# Substitutions in a minibinder against LSm6

The target is U6 snRNA-associated Sm-like protein LSm6 from Diptera.

Target sequence: MSRKEALSQFINQIHGRPVVVKLNSGVDYRGVLACLDGYMNIALDQTEEYVNGQLKNKYGDAFIRGNNVLYISTQKRRV

Starting binder sequence: MRTIYVEVDGERIPILAFVLNGRLLFAVRDGDLDVLFAFLLGSPPASEAEFERHAAEVRRRAARIIEEARRQ

The two are predicted to dock like this:
Amino acid sequence: MSRKEALSQFINQIHGRPVVVKLNSGVDYRGVLACLDGYMNIALDQTEEYVNGQLKNKYGDAFIRGNNVLYISTQKRRV
Amino acid sequence: MRTIYVEVDGERIPILAFVLNGRLLFAVRDGDLDVLFAFLLGSPPASEAEFERHAAEVRRRAARIIEEARRQ
């Protein structure tokens, strides 16, 4: 299986799931993963912005440039 | 595709490493938890020594990232 196929399968498994996107700045965005590309550009639905664990803003759709992203993590069902 | 390991709470967790579009990406599958994280590179690592320097940095950060993600 090629490297591209393995990464695509990983991305497909998390597509449509609730995720946390941590930026290099330390800001968190929580939302439903609508799109993730090979540059780590991210589109989220139902997006909430958290700073230091506190909800700062709510957005509908959000776009996050991949160069700002530290990690993406699937959320557990409690949120 | 390479695999490196990090210990978290006494568990040895495999981390998958990819190079894509000039970036070194790392992915973790830990039960229901999937984490994708990246360090930006201008080019792929050219040697084993370069790869190992990046992997060492990932190991230092990965334990904290995985612990944080598990709590979320």

All structures and binding outcomes described here come from computation rather than experiment.

## Aspartate 34 to tyrosine, phenylalanine 37 to valine

These substitutions leave the design a far stronger predicted binder. Tyr34, on the binder's fourth strand, keeps aspartate's backbone pairing with target Thr74 and packing against target Phe10 and Ile14. It adds packing against target Gln13 and Thr74 and a hydrogen bond to Gln13, while Val37 still contacts target Tyr71. An aromatic ring plausibly covers this partly hydrophobic patch better than a carboxylate, although neither substitution is tested alone. Both are carried forward.

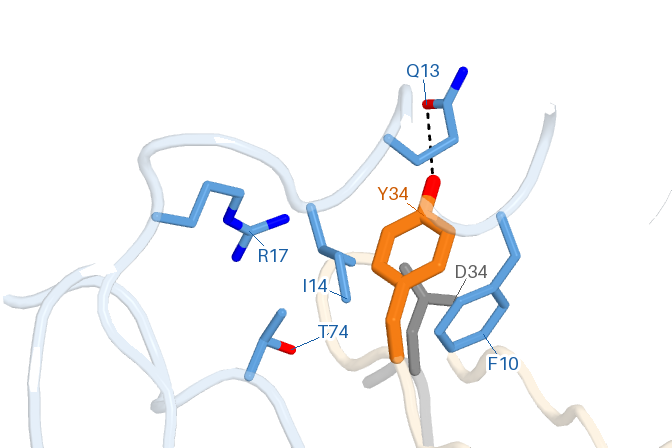
Aspartate 34 (gray) to tyrosine (orange), with target Phe10, Gln13, Ile14, Arg17 and Thr74 (blue). Each close-up shows one of several predicted models, with close polar atoms joined by dashes; only those that persist from model to model count as bonds in the text.

## Leucine 20 to histidine, glutamine 72 to valine

This mutant is predicted to bind much less strongly than the best design so far. Leu20, on the binder's second strand, rests against target Leu7, whereas the more polar histidine finds no stable partner. At the binder's C terminus, valine only grazes target Arg78, against which glutamine packs. Lost hydrophobic contact may contribute.

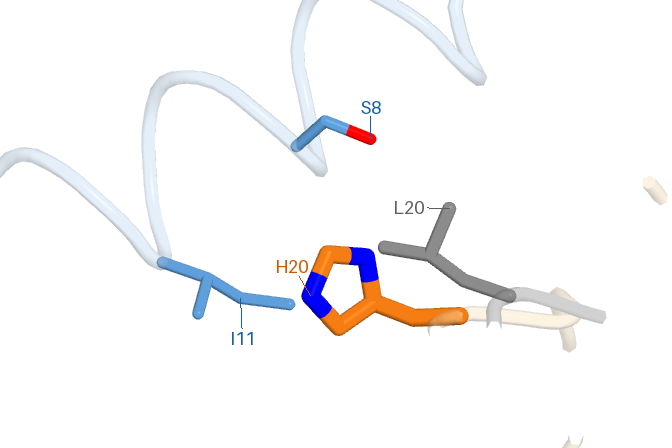
Leucine 20 to histidine, with target Ser8 and Ile11 and the old binder superposed on the new pose.

## Tyrosine 34 to asparagine, valine 37 to phenylalanine

Relative to the best design so far, predicted binding deteriorates sharply. Binder Asn34 keeps the backbone pairing but loses tyrosine's contacts with target Gln13 and its packing against Thr74. Either residue at position 37 touches target Tyr71, so the contacts point mainly to the missing tyrosine.

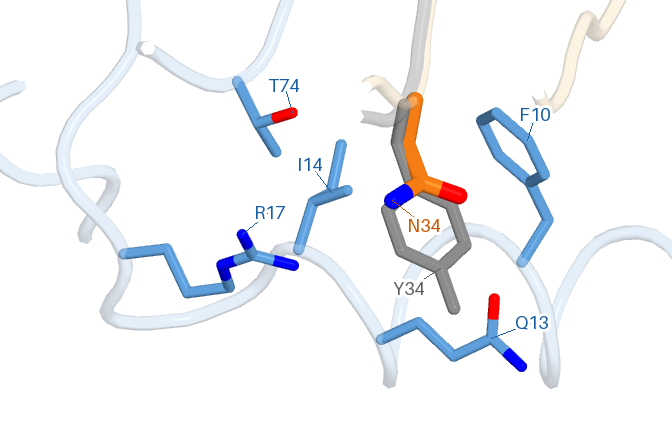
Tyrosine 34 to asparagine, with target Phe10, Gln13, Ile14, Arg17 and Thr74.

## Leucine 16 to phenylalanine, leucine 36 to phenylalanine

Once both phenylalanines are introduced, the binder is expected to grip far more loosely than the best design so far. Binder Leu36 sits among target Phe10, Met40 and Ile72; phenylalanine keeps these contacts and also reaches the target's Leu7 and Leu36. Position 16 loses only a marginal contact with target Ala6. The contacts do not explain the decline, although the larger ring at 36 may fit poorly.

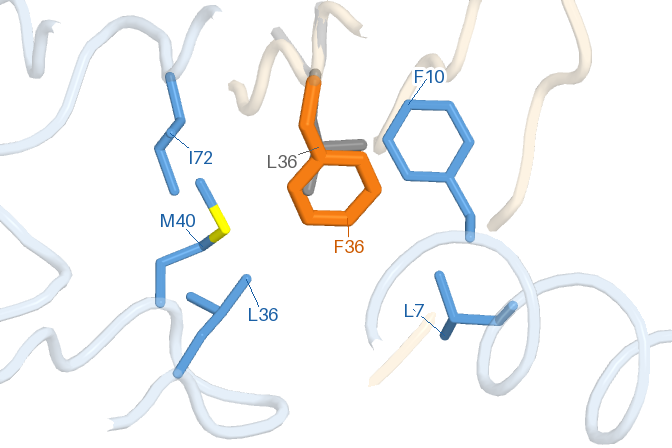
Leucine 36 to phenylalanine, with target Leu7, Phe10, Leu36, Met40 and Ile72.

## Valine 19 to arginine, alanine 38 to glutamate

The mutant behaves as a severely compromised binder in the prediction. Binder Arg19 loses valine's backbone hydrogen bond to target Arg3. Binder Glu38 still pairs with the backbone of target Leu70 but gives up alanine's packing against target Met40, a nonpolar neighbor that may disfavor a charge.

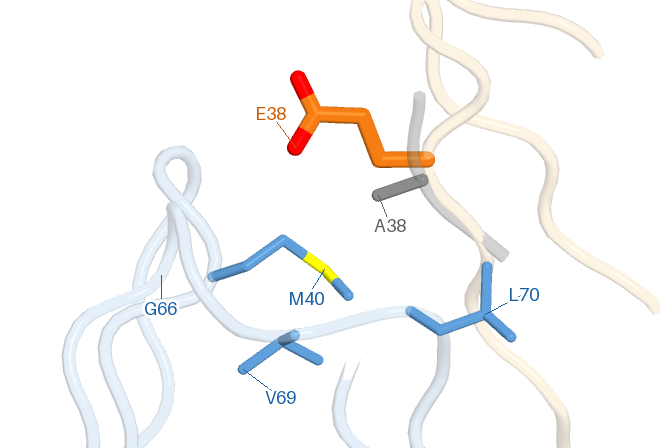
Alanine 38 to glutamate, with target Met40, Gly66, Val69 and Leu70.

## Phenylalanine 18 to asparagine, leucine 20 to phenylalanine

This pair leaves the design a much weaker predicted binder. Binder Phe18 covers Arg3, Ala6 and Leu7 on the target's N-terminal helix, whereas the small, polar asparagine makes no lasting contact. Binder Phe20 trades target Leu7 for Gly38. Both positions thus release the helix, a likely cause of the decline.

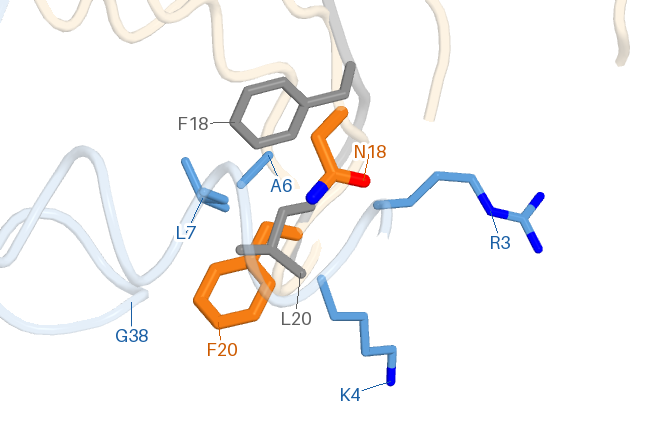
Phenylalanine 18 to asparagine and leucine 20 to phenylalanine, with target Arg3, Lys4, Ala6, Leu7 and Gly38.

## Tyrosine 34 to asparagine, glycine 42 to serine

When binding is computed, this mutant binds less strongly than the best design so far. Binder Asn34 again loses contact with target Gln13 and packing against Thr74. Loop position 42 has no stable target contact before or after, which suggests that tyrosine's removal matters more.

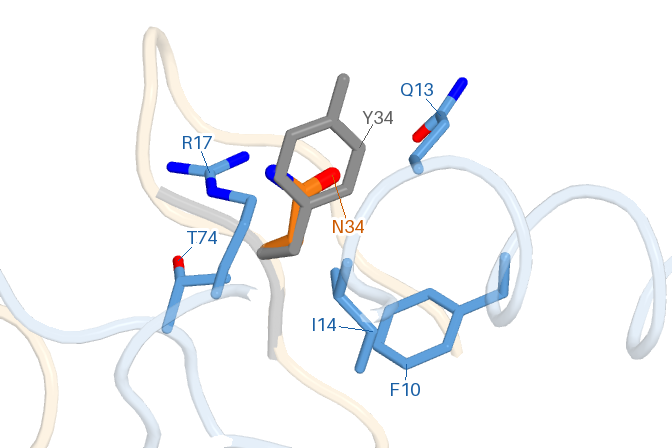
Tyrosine 34 to asparagine, with target Phe10, Gln13, Ile14, Arg17 and Thr74.

## Leucine 36 to arginine, alanine 38 to leucine

Predicted binding deteriorates greatly relative to the best design so far. Both original residues pair with the target's backbone and touch its Met40, but the mutant cannot be placed reliably. A buried charge at 36, crowding at 38, or both could be responsible.

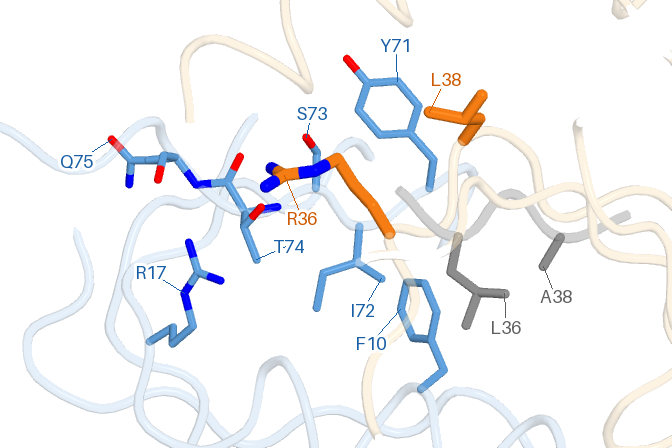
Leucine 36 to arginine and alanine 38 to leucine, superposed on the earlier pose, with target Phe10, Arg17, Tyr71, Ile72, Ser73, Thr74 and Gln75.

## Alanine 27 to glutamate, alanine 69 to histidine

With these substitutions made, the binder is expected to grip more tightly than the best design so far. Glu27, on the binder's third strand, contacts target Phe10 as alanine does. On the binder's helix, His69 gains packing and a backbone hydrogen bond with target Lys76, where alanine has no stable contact. That addition may help, but the two contributions are not separated. Both substitutions are carried forward.

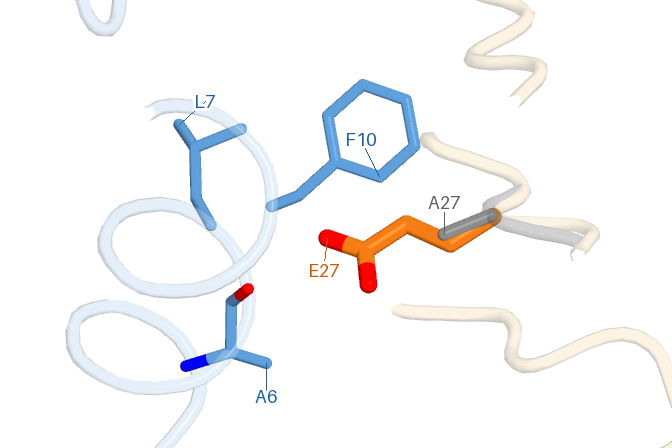
Alanine 27 to glutamate, with target Ala6, Leu7 and Phe10.

## Leucine 20 to tryptophan, leucine 36 to isoleucine

The modelled mutant behaves as a far poorer binder than the best design so far. Binder Trp20 keeps target Leu7 and gains Gly38 but loses Arg3 and Lys4. Binder Ile36 retains backbone pairing with target Ile72 but no longer packs against it. Both replacements are hydrophobic, suggesting that shape also matters.

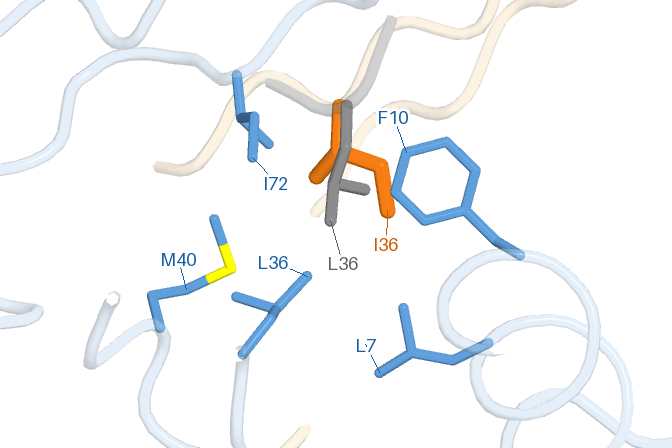
Leucine 36 to isoleucine, with target Leu7, Phe10, Leu36, Met40 and Ile72.

## Aspartate 32 to tryptophan, glutamine 72 to tryptophan

The two tryptophans leave the design a far weaker predicted binder. Asp32, in a binder loop, makes backbone hydrogen bonds with target Arg17 and Thr74, and binder Gln72 lies against target Lys76. The mutant has no dependable modelled arrangement, so poor accommodation of the bulky rings is only a conjecture.

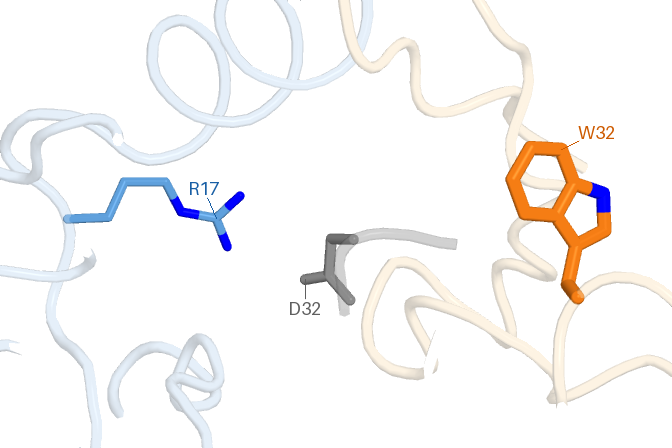
Aspartate 32 to tryptophan, superposed on the earlier pose, with target Arg17.

## Arginine 23 to histidine, glutamate 27 to alanine

The mutant is computed to bind much less strongly than the best design so far. Binder His23 still touches target Tyr39 but lacks the longer arginine's hydrogen bond to its backbone. Binder Ala27 keeps contact with target Phe10, while binder Val19 and Leu20 lose contacts with the target helix. Either substitution could contribute.

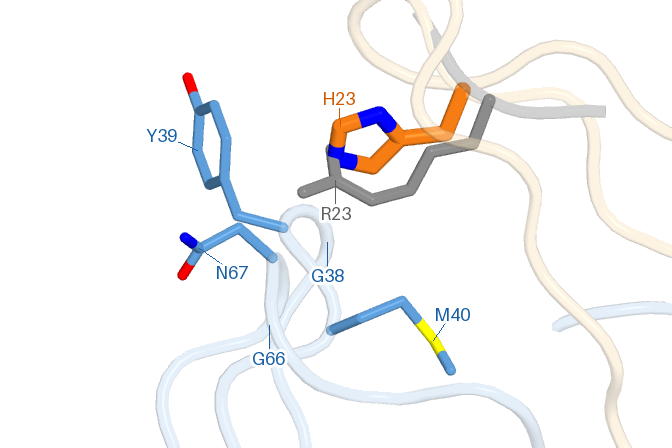
Arginine 23 to histidine, with target Gly38, Tyr39, Met40, Gly66 and Asn67.

## Phenylalanine 18 to methionine, glutamate 27 to serine

Relative to the best design so far, predicted binding is essentially unchanged. Binder Met18 keeps target Arg3 but loses Ala6 and Leu7, and binder Ser27 still meets target Phe10. Neither a ring at 18 nor a charge at 27 appears essential. The pair is not retained.

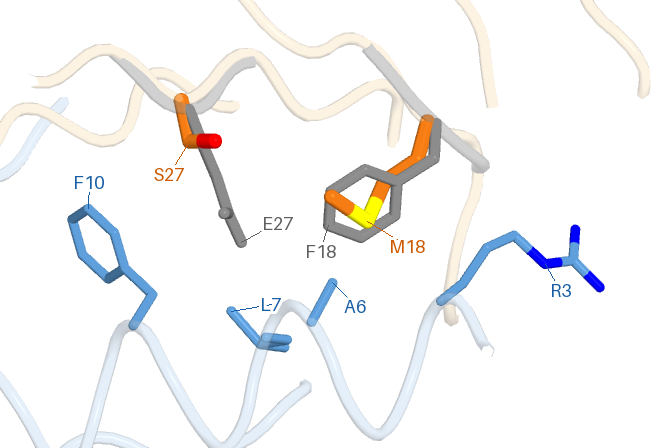
Phenylalanine 18 to methionine and glutamate 27 to serine, with target Arg3, Ala6, Leu7 and Phe10.

## Alanine 38 to serine, isoleucine 65 to leucine

Once these substitutions are made, the binder is predicted to grip about as tightly as the best design so far. Binder Ser38 is apparently small enough to preserve packing against target Met40 and pairing with Leu70. Binder Leu65 contacts target Tyr71 as isoleucine does. Neither is carried forward.

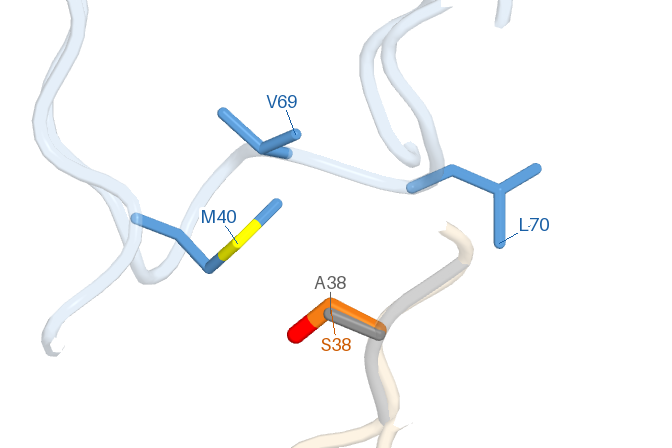
Alanine 38 to serine, with target Met40, Val69 and Leu70.

## Leucine 36 to glutamine, alanine 38 to serine

This mutant behaves as a greatly impaired binder in the model. No reliable pose emerges for comparing contacts. Because Ser38 is tolerated in the preceding mutant, the likelier cause is polar glutamine replacing leucine among target Phe10, Met40 and Ile72.

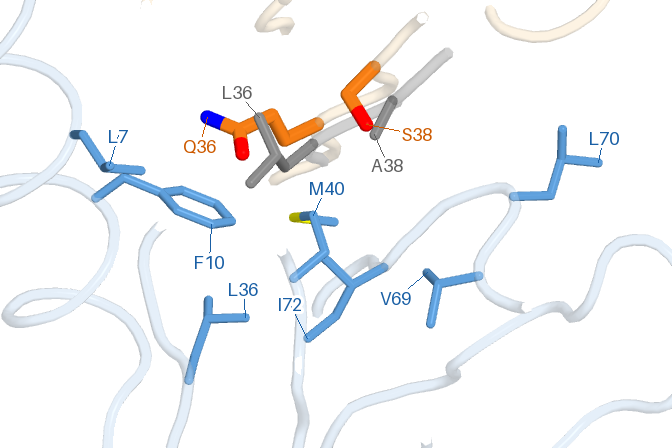
Leucine 36 to glutamine and alanine 38 to serine, with target Leu7, Phe10, Leu36, Met40, Val69, Leu70 and Ile72.

## Tyrosine 34 to proline, glutamate 67 to arginine

These substitutions leave the design a much weaker predicted binder. Binder Pro34, which has no amide hydrogen, loses tyrosine's backbone-to-backbone bond with target Thr74, as well as contact with Gln13. Binder Val35 gains a backbone bond to Thr74, apparently without compensating. Position 67 makes no stable target contact in either form.

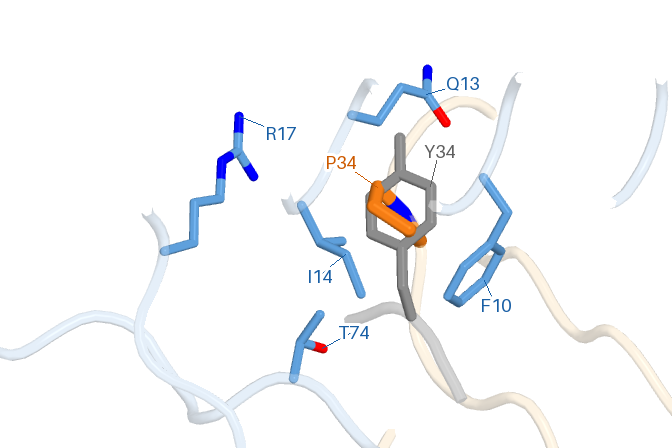
Tyrosine 34 to proline, with target Phe10, Gln13, Ile14, Arg17 and Thr74.

## Leucine 20 to phenylalanine, glutamate 27 to aspartate

The mutant is predicted to bind about as strongly as the best design so far and is not retained. Binder Phe20 keeps leucine's contacts with target Arg3, Lys4 and Leu7 and adds Gly38, while binder Asp27 still touches target Phe10. This suggests that Asn18 drives the earlier decline involving Phe20, although the backgrounds differ.

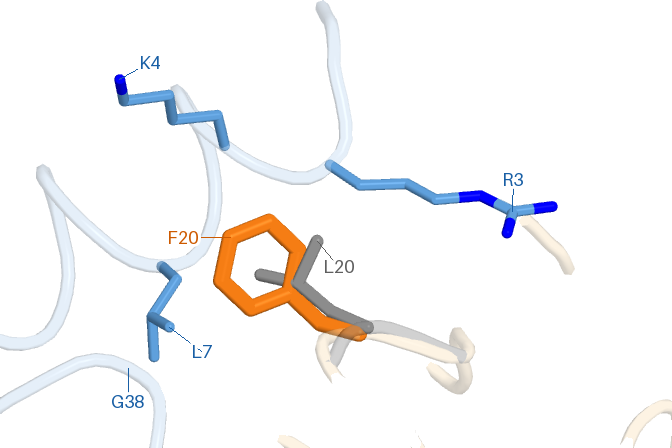
Leucine 20 to phenylalanine, with target Arg3, Lys4, Leu7 and Gly38.

## Asparagine 21 to glycine, leucine 36 to phenylalanine

Against the best design so far, predicted binding deteriorates steeply. Glycine removes the side chain of a binder loop residue that touches target Tyr39 and hydrogen bonds to the backbone of Gly38. Phenylalanine may again fit poorly at 36, but the pose is too uncertain to assign a cause.

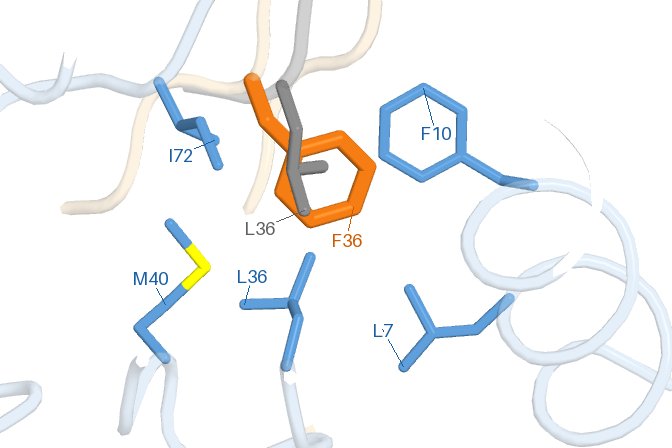
Leucine 36 to phenylalanine, with target Leu7, Phe10, Leu36, Met40 and Ile72.

## Glutamate 27 to alanine, isoleucine 65 to leucine

With this pair in place, the binder is expected to grip far more loosely than the best design so far. The pose shifts, and binder positions 27 and 65 lose target Phe10 and Tyr71, respectively. Since Leu65 is tolerated alongside Ser38, Ala27 is the likelier cause, although the contacts do not reveal why.

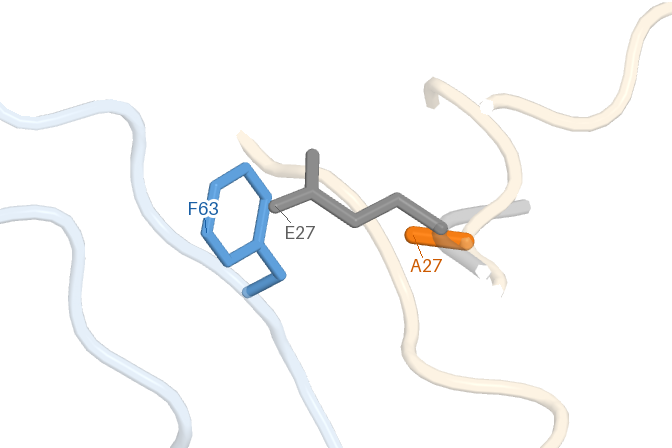
Glutamate 27 to alanine, with target Phe63 and the old binder superposed on the new pose.

## Final design and predicted preferences

The best design carries aspartate 34 to tyrosine, phenylalanine 37 to valine, alanine 27 to glutamate and alanine 69 to histidine. Its interface is confidently modelled, and its predicted binding far exceeds that of the starting design.

Final binder sequence: MRTIYVEVDGERIPILAFVLNGRLLFEVRDGDLYVLVAFLLGSPPASEAEFERHAAEVRRRAARIIEEHRRQ

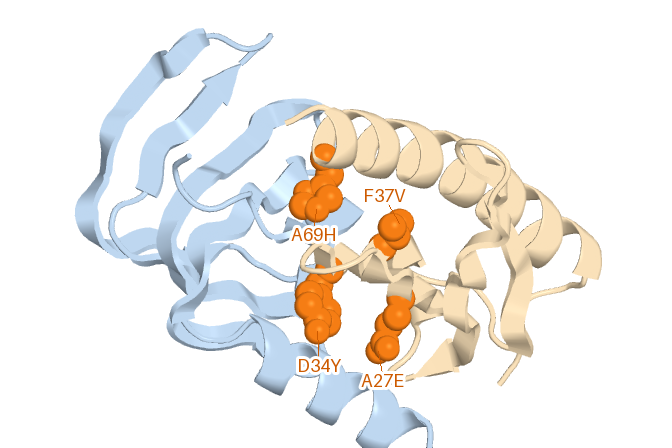
The final complex, with the target pale blue, the binder pale orange and substituted side chains as orange spheres.

The predictions favor a binder strand whose positions 34, 36 and 38 pair with the backbone of target Thr74, Ile72 and Leu70. As far as paired substitutions can show, they prefer tyrosine at 34, leucine at 36 and a small residue such as alanine or serine at 38. Hydrophobic residues cover the target's N-terminal helix: phenylalanine or methionine at 18, and leucine or phenylalanine at 20. Position 27 accepts glutamate, aspartate or serine. At the margins, binder Asn21 and Arg23 bond to the target's Gly38–Tyr39 loop, binder Val37 and Ile65 meet target Tyr71, and binder His69 reaches target Lys76.

The predictions disfavor mutants with polar, aromatic or beta-branched residues at 36, asparagine or proline at 34, or glutamate or leucine at 38. The same holds for asparagine at 18, histidine or tryptophan at 20, and alanine at 27.